# Shaping an antibody interface against RPABC2

The target is RPABC2, a subunit of DNA-directed RNA polymerases I, II and III.

Target sequence: MLREDLRYRSSPEEEGQENVEILPSGERPQANQKRITTPYMTKYERARVLGTRALQIAMCAPVMVELEGETDPLLIAMKELKARKIPIIIRRYLPDGSYEDWGVDELIITD

Starting antibody Fv, with heavy (H:) and light (L:) chains each numbered sequentially: VH: EVQLVESGGSVVQPGRALRLSCAASGISLSDYYMYWVRQAPGKGLEWLGYISKVLNRTYYADSVKGRFTISRDNSKNTLYLQMNSLRIEDTAVYYCAKQKGPSTPRDLYLDVWGQGTTVTVSS VL: QSVLTQPRSVSGSPGQSVTISCTGTSSDIGGDFPVSWYQQHPGKAPKFMIYDEKPSDSGVPDRFSGSKSGNTASLIISGLQAEDEADYYCSSPIDPRILVFGGGTQLTVL

Predicted complex (target, then binder):
Amino acid sequence: MLREDLRYRSSPEEEGQENVEILPSGERPQANQKRITTPYMTKYERARVLGTRALQIAMCAPVMVELEGETDPLLIAMKELKARKIPIIIRRYLPDGSYEDWGVDELIITD
Amino acid sequence: EVQLVESGGSVVQPGRALRLSCAASGISLSDYYMYWVRQAPGKGLEWLGYISKVLNRTYYADSVKGRFTISRDNSKNTLYLQMNSLRIEDTAVYYCAKQKGPSTPRDLYLDVWGQGTTVTVSS
Amino acid sequence: QSVLTQPRSVSGSPGQSVTISCTGTSSDIGGDFPVSWYQQHPGKAPKFMIYDEKPSDSGVPDRFSGSKSGNTASLIISGLQAEDEADYYCSSPIDPRILVFGGGTQLTVL
């Protein structure tokens, strides 16, 4: 069975760490233009993005949403995710060694 | 009241460049995914590309990839289409359009369209 | 780019019902993404009408409805009126960034 035929099934602890990289915003090298992976943010990606963003916010990165009294960096990151305003790019590596870059603002995010 | 107004369409010769503008009112462009769609005379609608709302990631149809560039200036609330190396087959009405919203697959439709701006490429 | 297939033209008399079909592949129409329909009168911009089976929020008459089954979506217009004479386009996203349009259907009201 080819790994591509399995789709990106989540496995809580092991599956995502080797195949997904969180990139800071800004200029990026050319990735595969034709993307074949799921347009949905995976559970692992969601956790990594929120953790990374919360750390950025705790280190005084500009917040992308209006705050209504929130001070907890994780809660602020969750508000940003709900608004689809997190400025993070996700790199997904494919079995052949190539990759796809997905902006968090391009992914379908289900709650 | 949400409005999109395109401008910059003109008659140009093949090989030349042209920049179209799409001015938005009633919304902030930074909150929405924006699209360019064109329609050649007597033909159907052709998706050209889009720009994401925060990271400004862009994607293009093969017919225009490498020649057209989508950008936005949020301080002017304006979307742009830079068209280089224009060809006769690029003759069309060009529309900008707004996606409904960001939240679910049900919101992946274009709810507001501009009136269009006409580009004619001829010698 | 994938092409959604629509009939070139359909016609009907005032008060009748017509159906405009839109057929694609499973990558074009299947899955979670809705099919949307746009109306275009001559010389005007397209106007969003409806997606799937749900009426538009923008004041579209209840006589416009849609359905989707397998790889085929349908726009159903009941109680035809003269102002319904226009071109109709279906569209389906493949992913959040790419929209595929049908070739368009010219509706004539006789």

Every structure and effect described here is a model's prediction, unverified by experiment.

## Around target R35 and D105

Q: L:R97 rests against target R35, positive charge beside positive charge. Is L:R97N predicted to bind more tightly or more loosely than the starting design?

A: More loosely. The variant has no reliable pose, but the arginine's packing may be worth more than the repulsion costs.

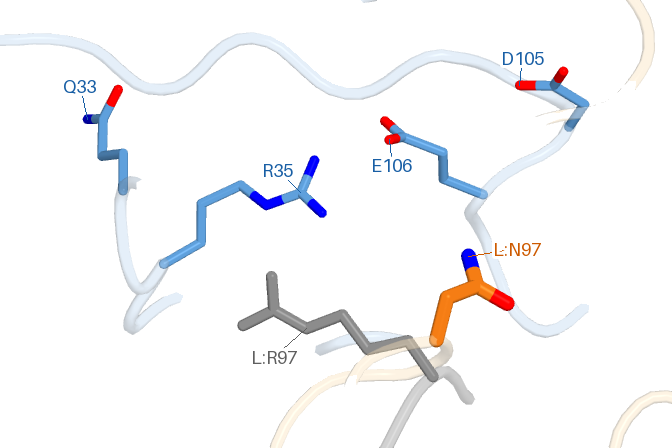
L:R97N near target Q33, R35, D105 and E106, with the old side chain gray, the new one orange and the target blue. Dashes in these pictures mark polar contacts in a single prediction; the text goes by what most predictions agree on, which may be fewer bonds.

Q: H:S52 hydrogen-bonds to target D105. H:K53 lies against R84 and bonds to the A83 backbone and, through its own backbone, to D105. Does H:S52R/H:K53E bind more tightly in the model?

A: No, far less tightly, and its placement is uncertain. Arginine may be too large for the serine's spot, although either replacement could be responsible.

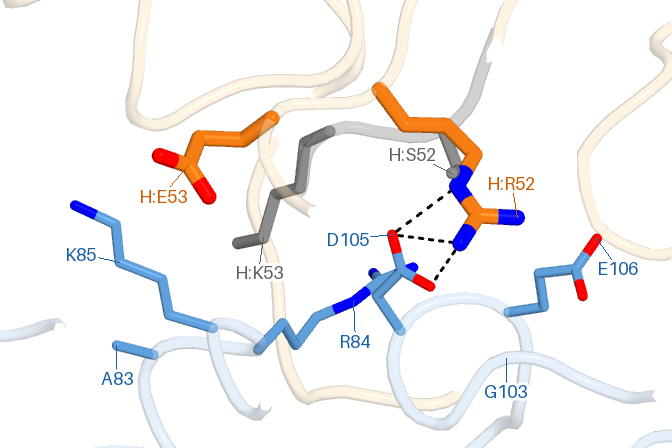
H:S52R/H:K53E with target A83, R84, K85 and D105.

## The CDR3 loops

Q: H:P105 and L:P96 both touch target I108, and L:P96 also meets P39. Can H:P105I/L:P96F be expected to help binding?

A: No, it is predicted to hurt. No dependable pose emerges. Exchanging both prolines for larger side chains could reshape the loops or crowd this hydrophobic patch.

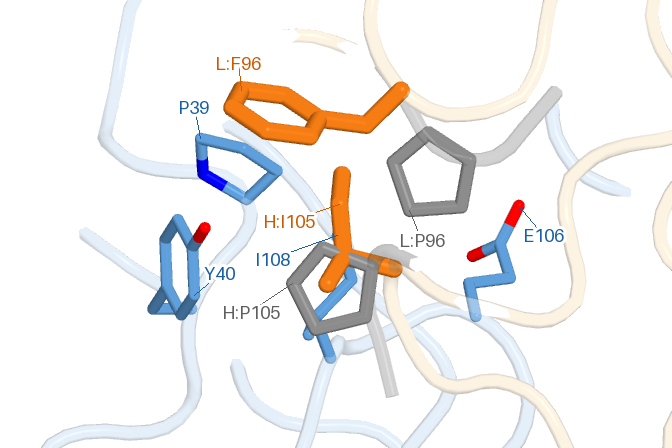
H:P105I/L:P96F with target P39, Y40 and I108.

Q: The H:S103 backbone bonds to target R84, while H:P105 sits on I108. Does H:S103L/H:P105K tighten or loosen predicted binding?

A: It tightens it, and the pair becomes the running best. H:L103 lies against E106 and L107, and H:K105 against Y40. Longer side chains plausibly cover more target surface, though the credit is shared.

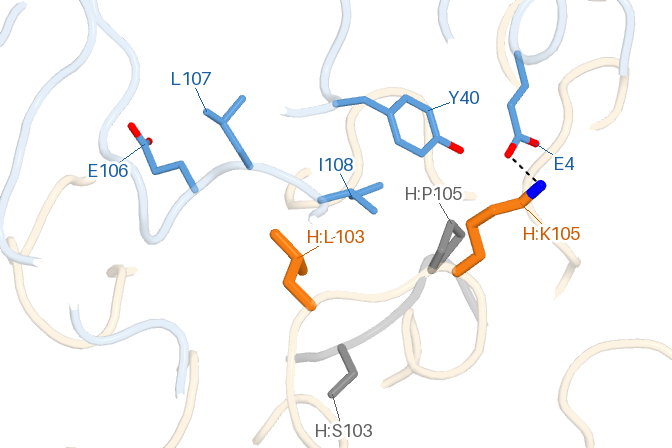
H:S103L/H:P105K with target Y40, E106, L107 and I108, the old binder laid onto the new pose.

Q: H:L103 contacts target E106 and L107, and L:R97 now lies on W102 and E106, still near R35. Is H:L103S/L:R97N modelled to bind more tightly than the running best?

A: No, less tightly. H:S103 recovers its backbone bond to R84, L:N97 bonds to the E106 backbone, and H:K65 to the N32 backbone. These hydrogen bonds apparently cannot make up for the lost packing.

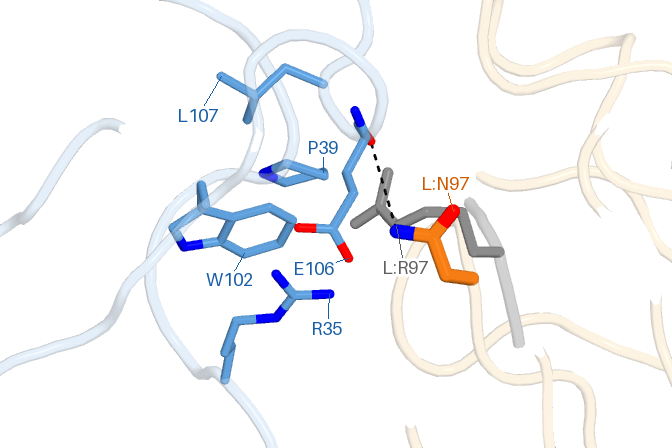
L:R97N with target R35, W102 and E106.

## The heavy-chain CDR2 loop and its partners

Q: H:K53 contacts target A83, R84 and D105. H:R57, close to R35, forms a salt bridge with E106 and bonds to the D101 backbone. Is H:K53S/H:R57S beneficial in the model?

A: No, it makes little difference, and the running best stays. Both serines only graze the target, H:Y50 loses its bond to E106, and H:Y59 leaves Q33 and K34. New backbone bonds may compensate: H:S30 to K85, H:T58 to N32 and H:L103 to R84.

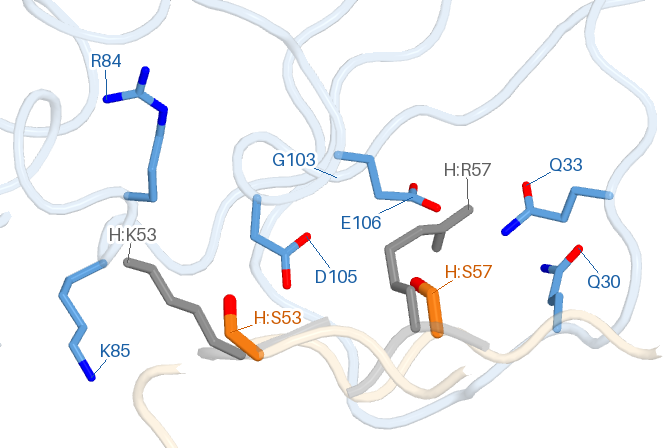
H:K53S/H:R57S with target R84, K85, D105 and E106.

Q: H:L55 nestles against target P87, G103 and D105, its backbone bonding to D105, while L:R97 covers W102 and E106. Should we expect tighter or looser binding from H:L55G/L:R97S?

A: Far looser, with no trustworthy pose. Both replacements strip away packing surface, and glycine may also loosen the loop that holds D105.

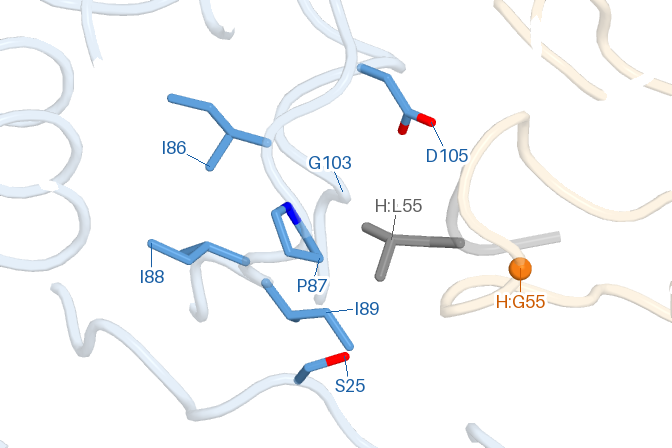
H:L55G with target P87, I89, G103 and D105.

Q: H:K53 still touches target A83, R84 and D105. Does H:K53S alone improve predicted binding?

A: No, it binds about as tightly and is not kept. The serine just brushes D105, while H:K105 gains a hydrogen bond to Y40. The lysine at H:53 seems dispensable. Since this result matches the double serine variant, H:R57 probably adds little here either.

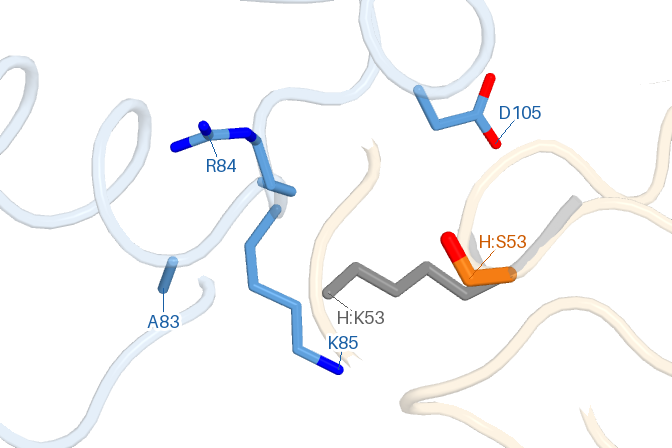
H:K53S with target A83, R84, K85 and D105.

Q: H:L55 sits on target P87, G103 and D105, whereas L:D32 has no lasting contact in the running best. Can H:L55Y/L:D32K be regarded as helpful?

A: No, it is predicted to be very harmful, and the pose is unresolved. With both glycine and tyrosine appearing in much poorer variants, the site may suit leucine's size, but neither replacement is tested alone.

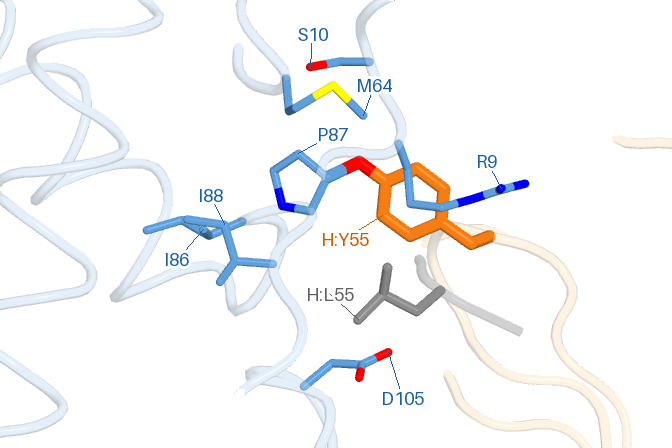
H:L55Y with target I86, P87, I88 and D105.

Q: H:Y50 hydrogen-bonds to target R35 and E106, and H:L103 rests on E106 and L107. Is computed binding tighter or looser with H:Y50Q/H:L103I?

A: Looser. H:Q50 makes no steady contact, though H:Y59 shifts from Q33 and K34 to take over the bonds to R35 and E106. H:I103 offers only a backbone bond to R84, so isoleucine's branching may prevent the packing that leucine achieves.

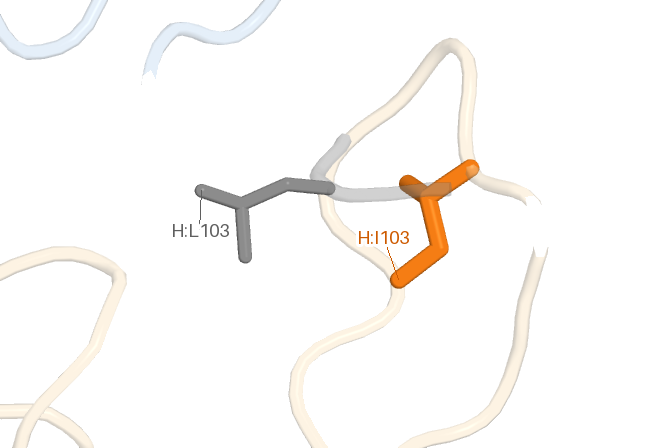
H:L103I, the old binder laid onto the new pose, with no target residue close enough to draw.

## Near target P39, D105 and E106

Q: L:D32 makes no steady contact, and L:P96 lies against target P39 and I108. Is L:D32V/L:P96W expected to bind more tightly?

A: No, far less tightly, and the model cannot place it with confidence. As with phenylalanine, a large ring at L:96 may not fit, though the valine could also contribute.

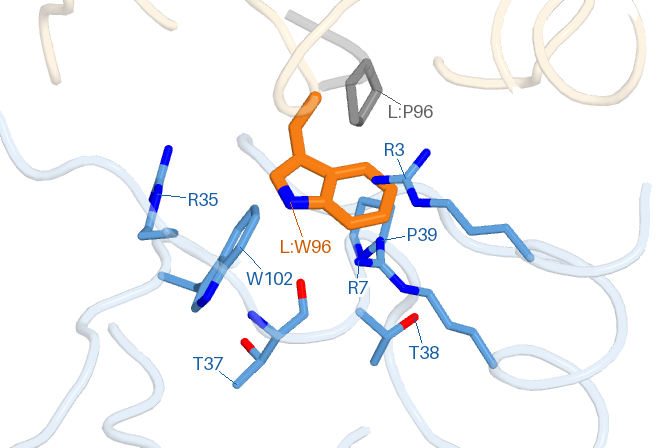
L:P96W with target R35, T38, P39 and W102, the variant laid onto the earlier design's pose.

Q: H:Y33 leans on target D105 and bonds to its backbone, while H:Y50 bonds to R35 and E106. Does the model find H:Y33E/H:Y50P beneficial?

A: Yes, and this step gives the new running best. Neither new residue holds a steady contact, and the only bond gained joins the H:L103 backbone to R84. The contacts do not readily explain the improvement; removing two rings may let the loops settle differently.

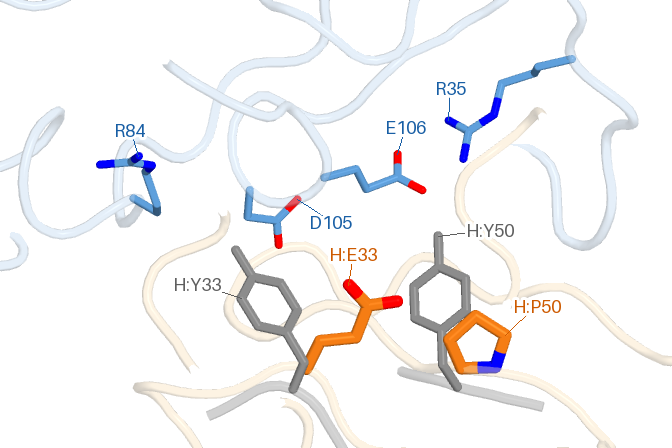
H:Y33E/H:Y50P with target R35, R84, D105 and E106.

## Around target Q33, R84 and K85

Q: H:D31 forms a salt bridge with target K85, and H:Y59 rests on Q33. Is H:D31L/H:Y59N predicted to bind more tightly or more loosely?

A: Far more loosely. H:L31 hardly reaches K85, and H:L103 loses its bond to R84, although H:N59 touches N32 and bonds to the Q33 backbone. Losing the charge pair is a plausible cause, but the step does not isolate it.

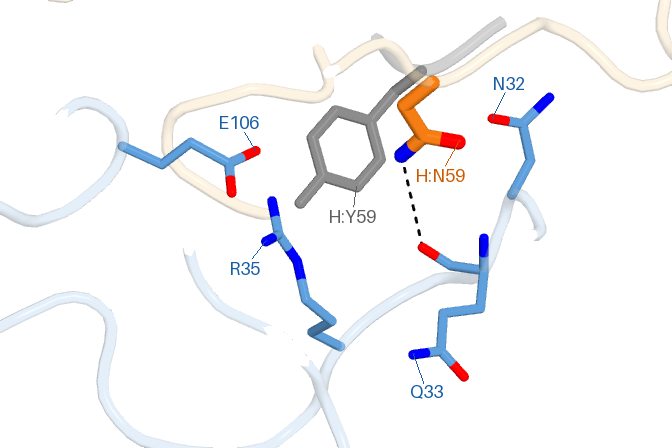
H:Y59N with target N32, Q33, R35 and E106.

Q: H:K53 retains its contacts with target A83, R84 and D105. With H:E33 and H:P50 now in place, does H:K53S bind more tightly in the model?

A: Yes, more tightly, and it is kept. H:S53 preserves the backbone bond to D105, H:S30 bonds to K85 through both side chain and backbone, and H:L103 forms a backbone-to-backbone bond with I109. The same replacement was neutral earlier, so a smaller, uncharged residue beside R84 and K85 seems to pay only in the right surroundings.

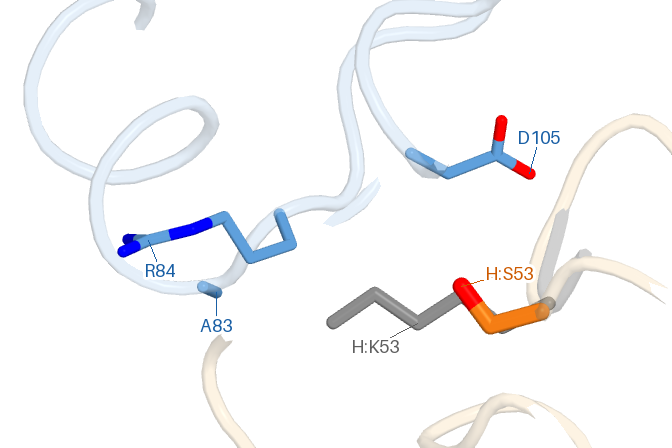
H:K53S with target A83, R84 and D105.

## What RPABC2 wants from a binder

The best design overall carries H:Y33E/H:Y50P/H:K53S/H:S103L/H:P105K. It is predicted to bind far better than the start, with a confidently modelled interface.

Final sequence: VH: EVQLVESGGSVVQPGRALRLSCAASGISLSDYEMYWVRQAPGKGLEWLGPISSVLNRTYYADSVKGRFTISRDNSKNTLYLQMNSLRIEDTAVYYCAKQKGPLTKRDLYLDVWGQGTTVTVSS VL: QSVLTQPRSVSGSPGQSVTISCTGTSSDIGGDFPVSWYQQHPGKAPKFMIYDEKPSDSGVPDRFSGSKSGNTASLIISGLQAEDEADYYCSSPIDPRILVFGGGTQLTVL

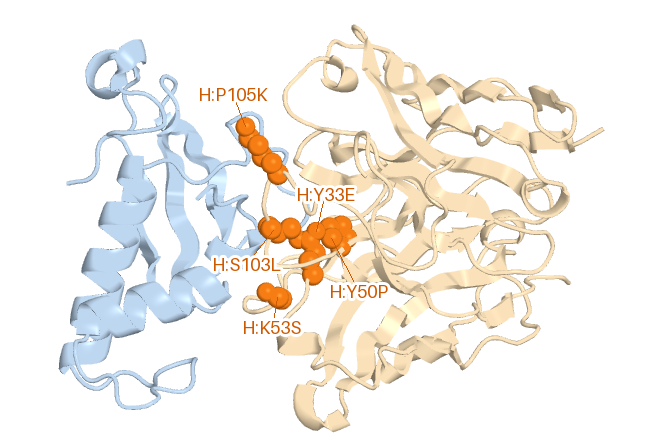
The whole final complex, with the target pale blue, the binder pale orange and changed side chains as orange spheres.

The predictions favor a heavy-chain CDR2 loop that surrounds target D105 with hydrogen bonds, from the side chain of H:S52 and the backbones of H:S53, H:V54 and H:L55. Small polar residues suit H:52 and H:53, and medium hydrophobic ones at H:54 and H:55 cover P87. Nearby, K85 pairs with acidic H:D31 and polar H:S30.

They also favor packing from the CDR3 loops: leucine at H:103 against E106 and L107, lysine at H:105 against Y40, and arginine at L:97 against P39 and I108, assisted by L:F33. Direct contacts from H:33 and H:50 appear unnecessary.

The changes to avoid are a shorter side chain at L:97, aromatics at L:96, glycine or tyrosine at H:55, serine or isoleucine at H:103, arginine at H:52 with glutamate at H:53, and loss of the charge at H:31. Only the L:97 warning has support from a single replacement; the others come from pairs and are less certain.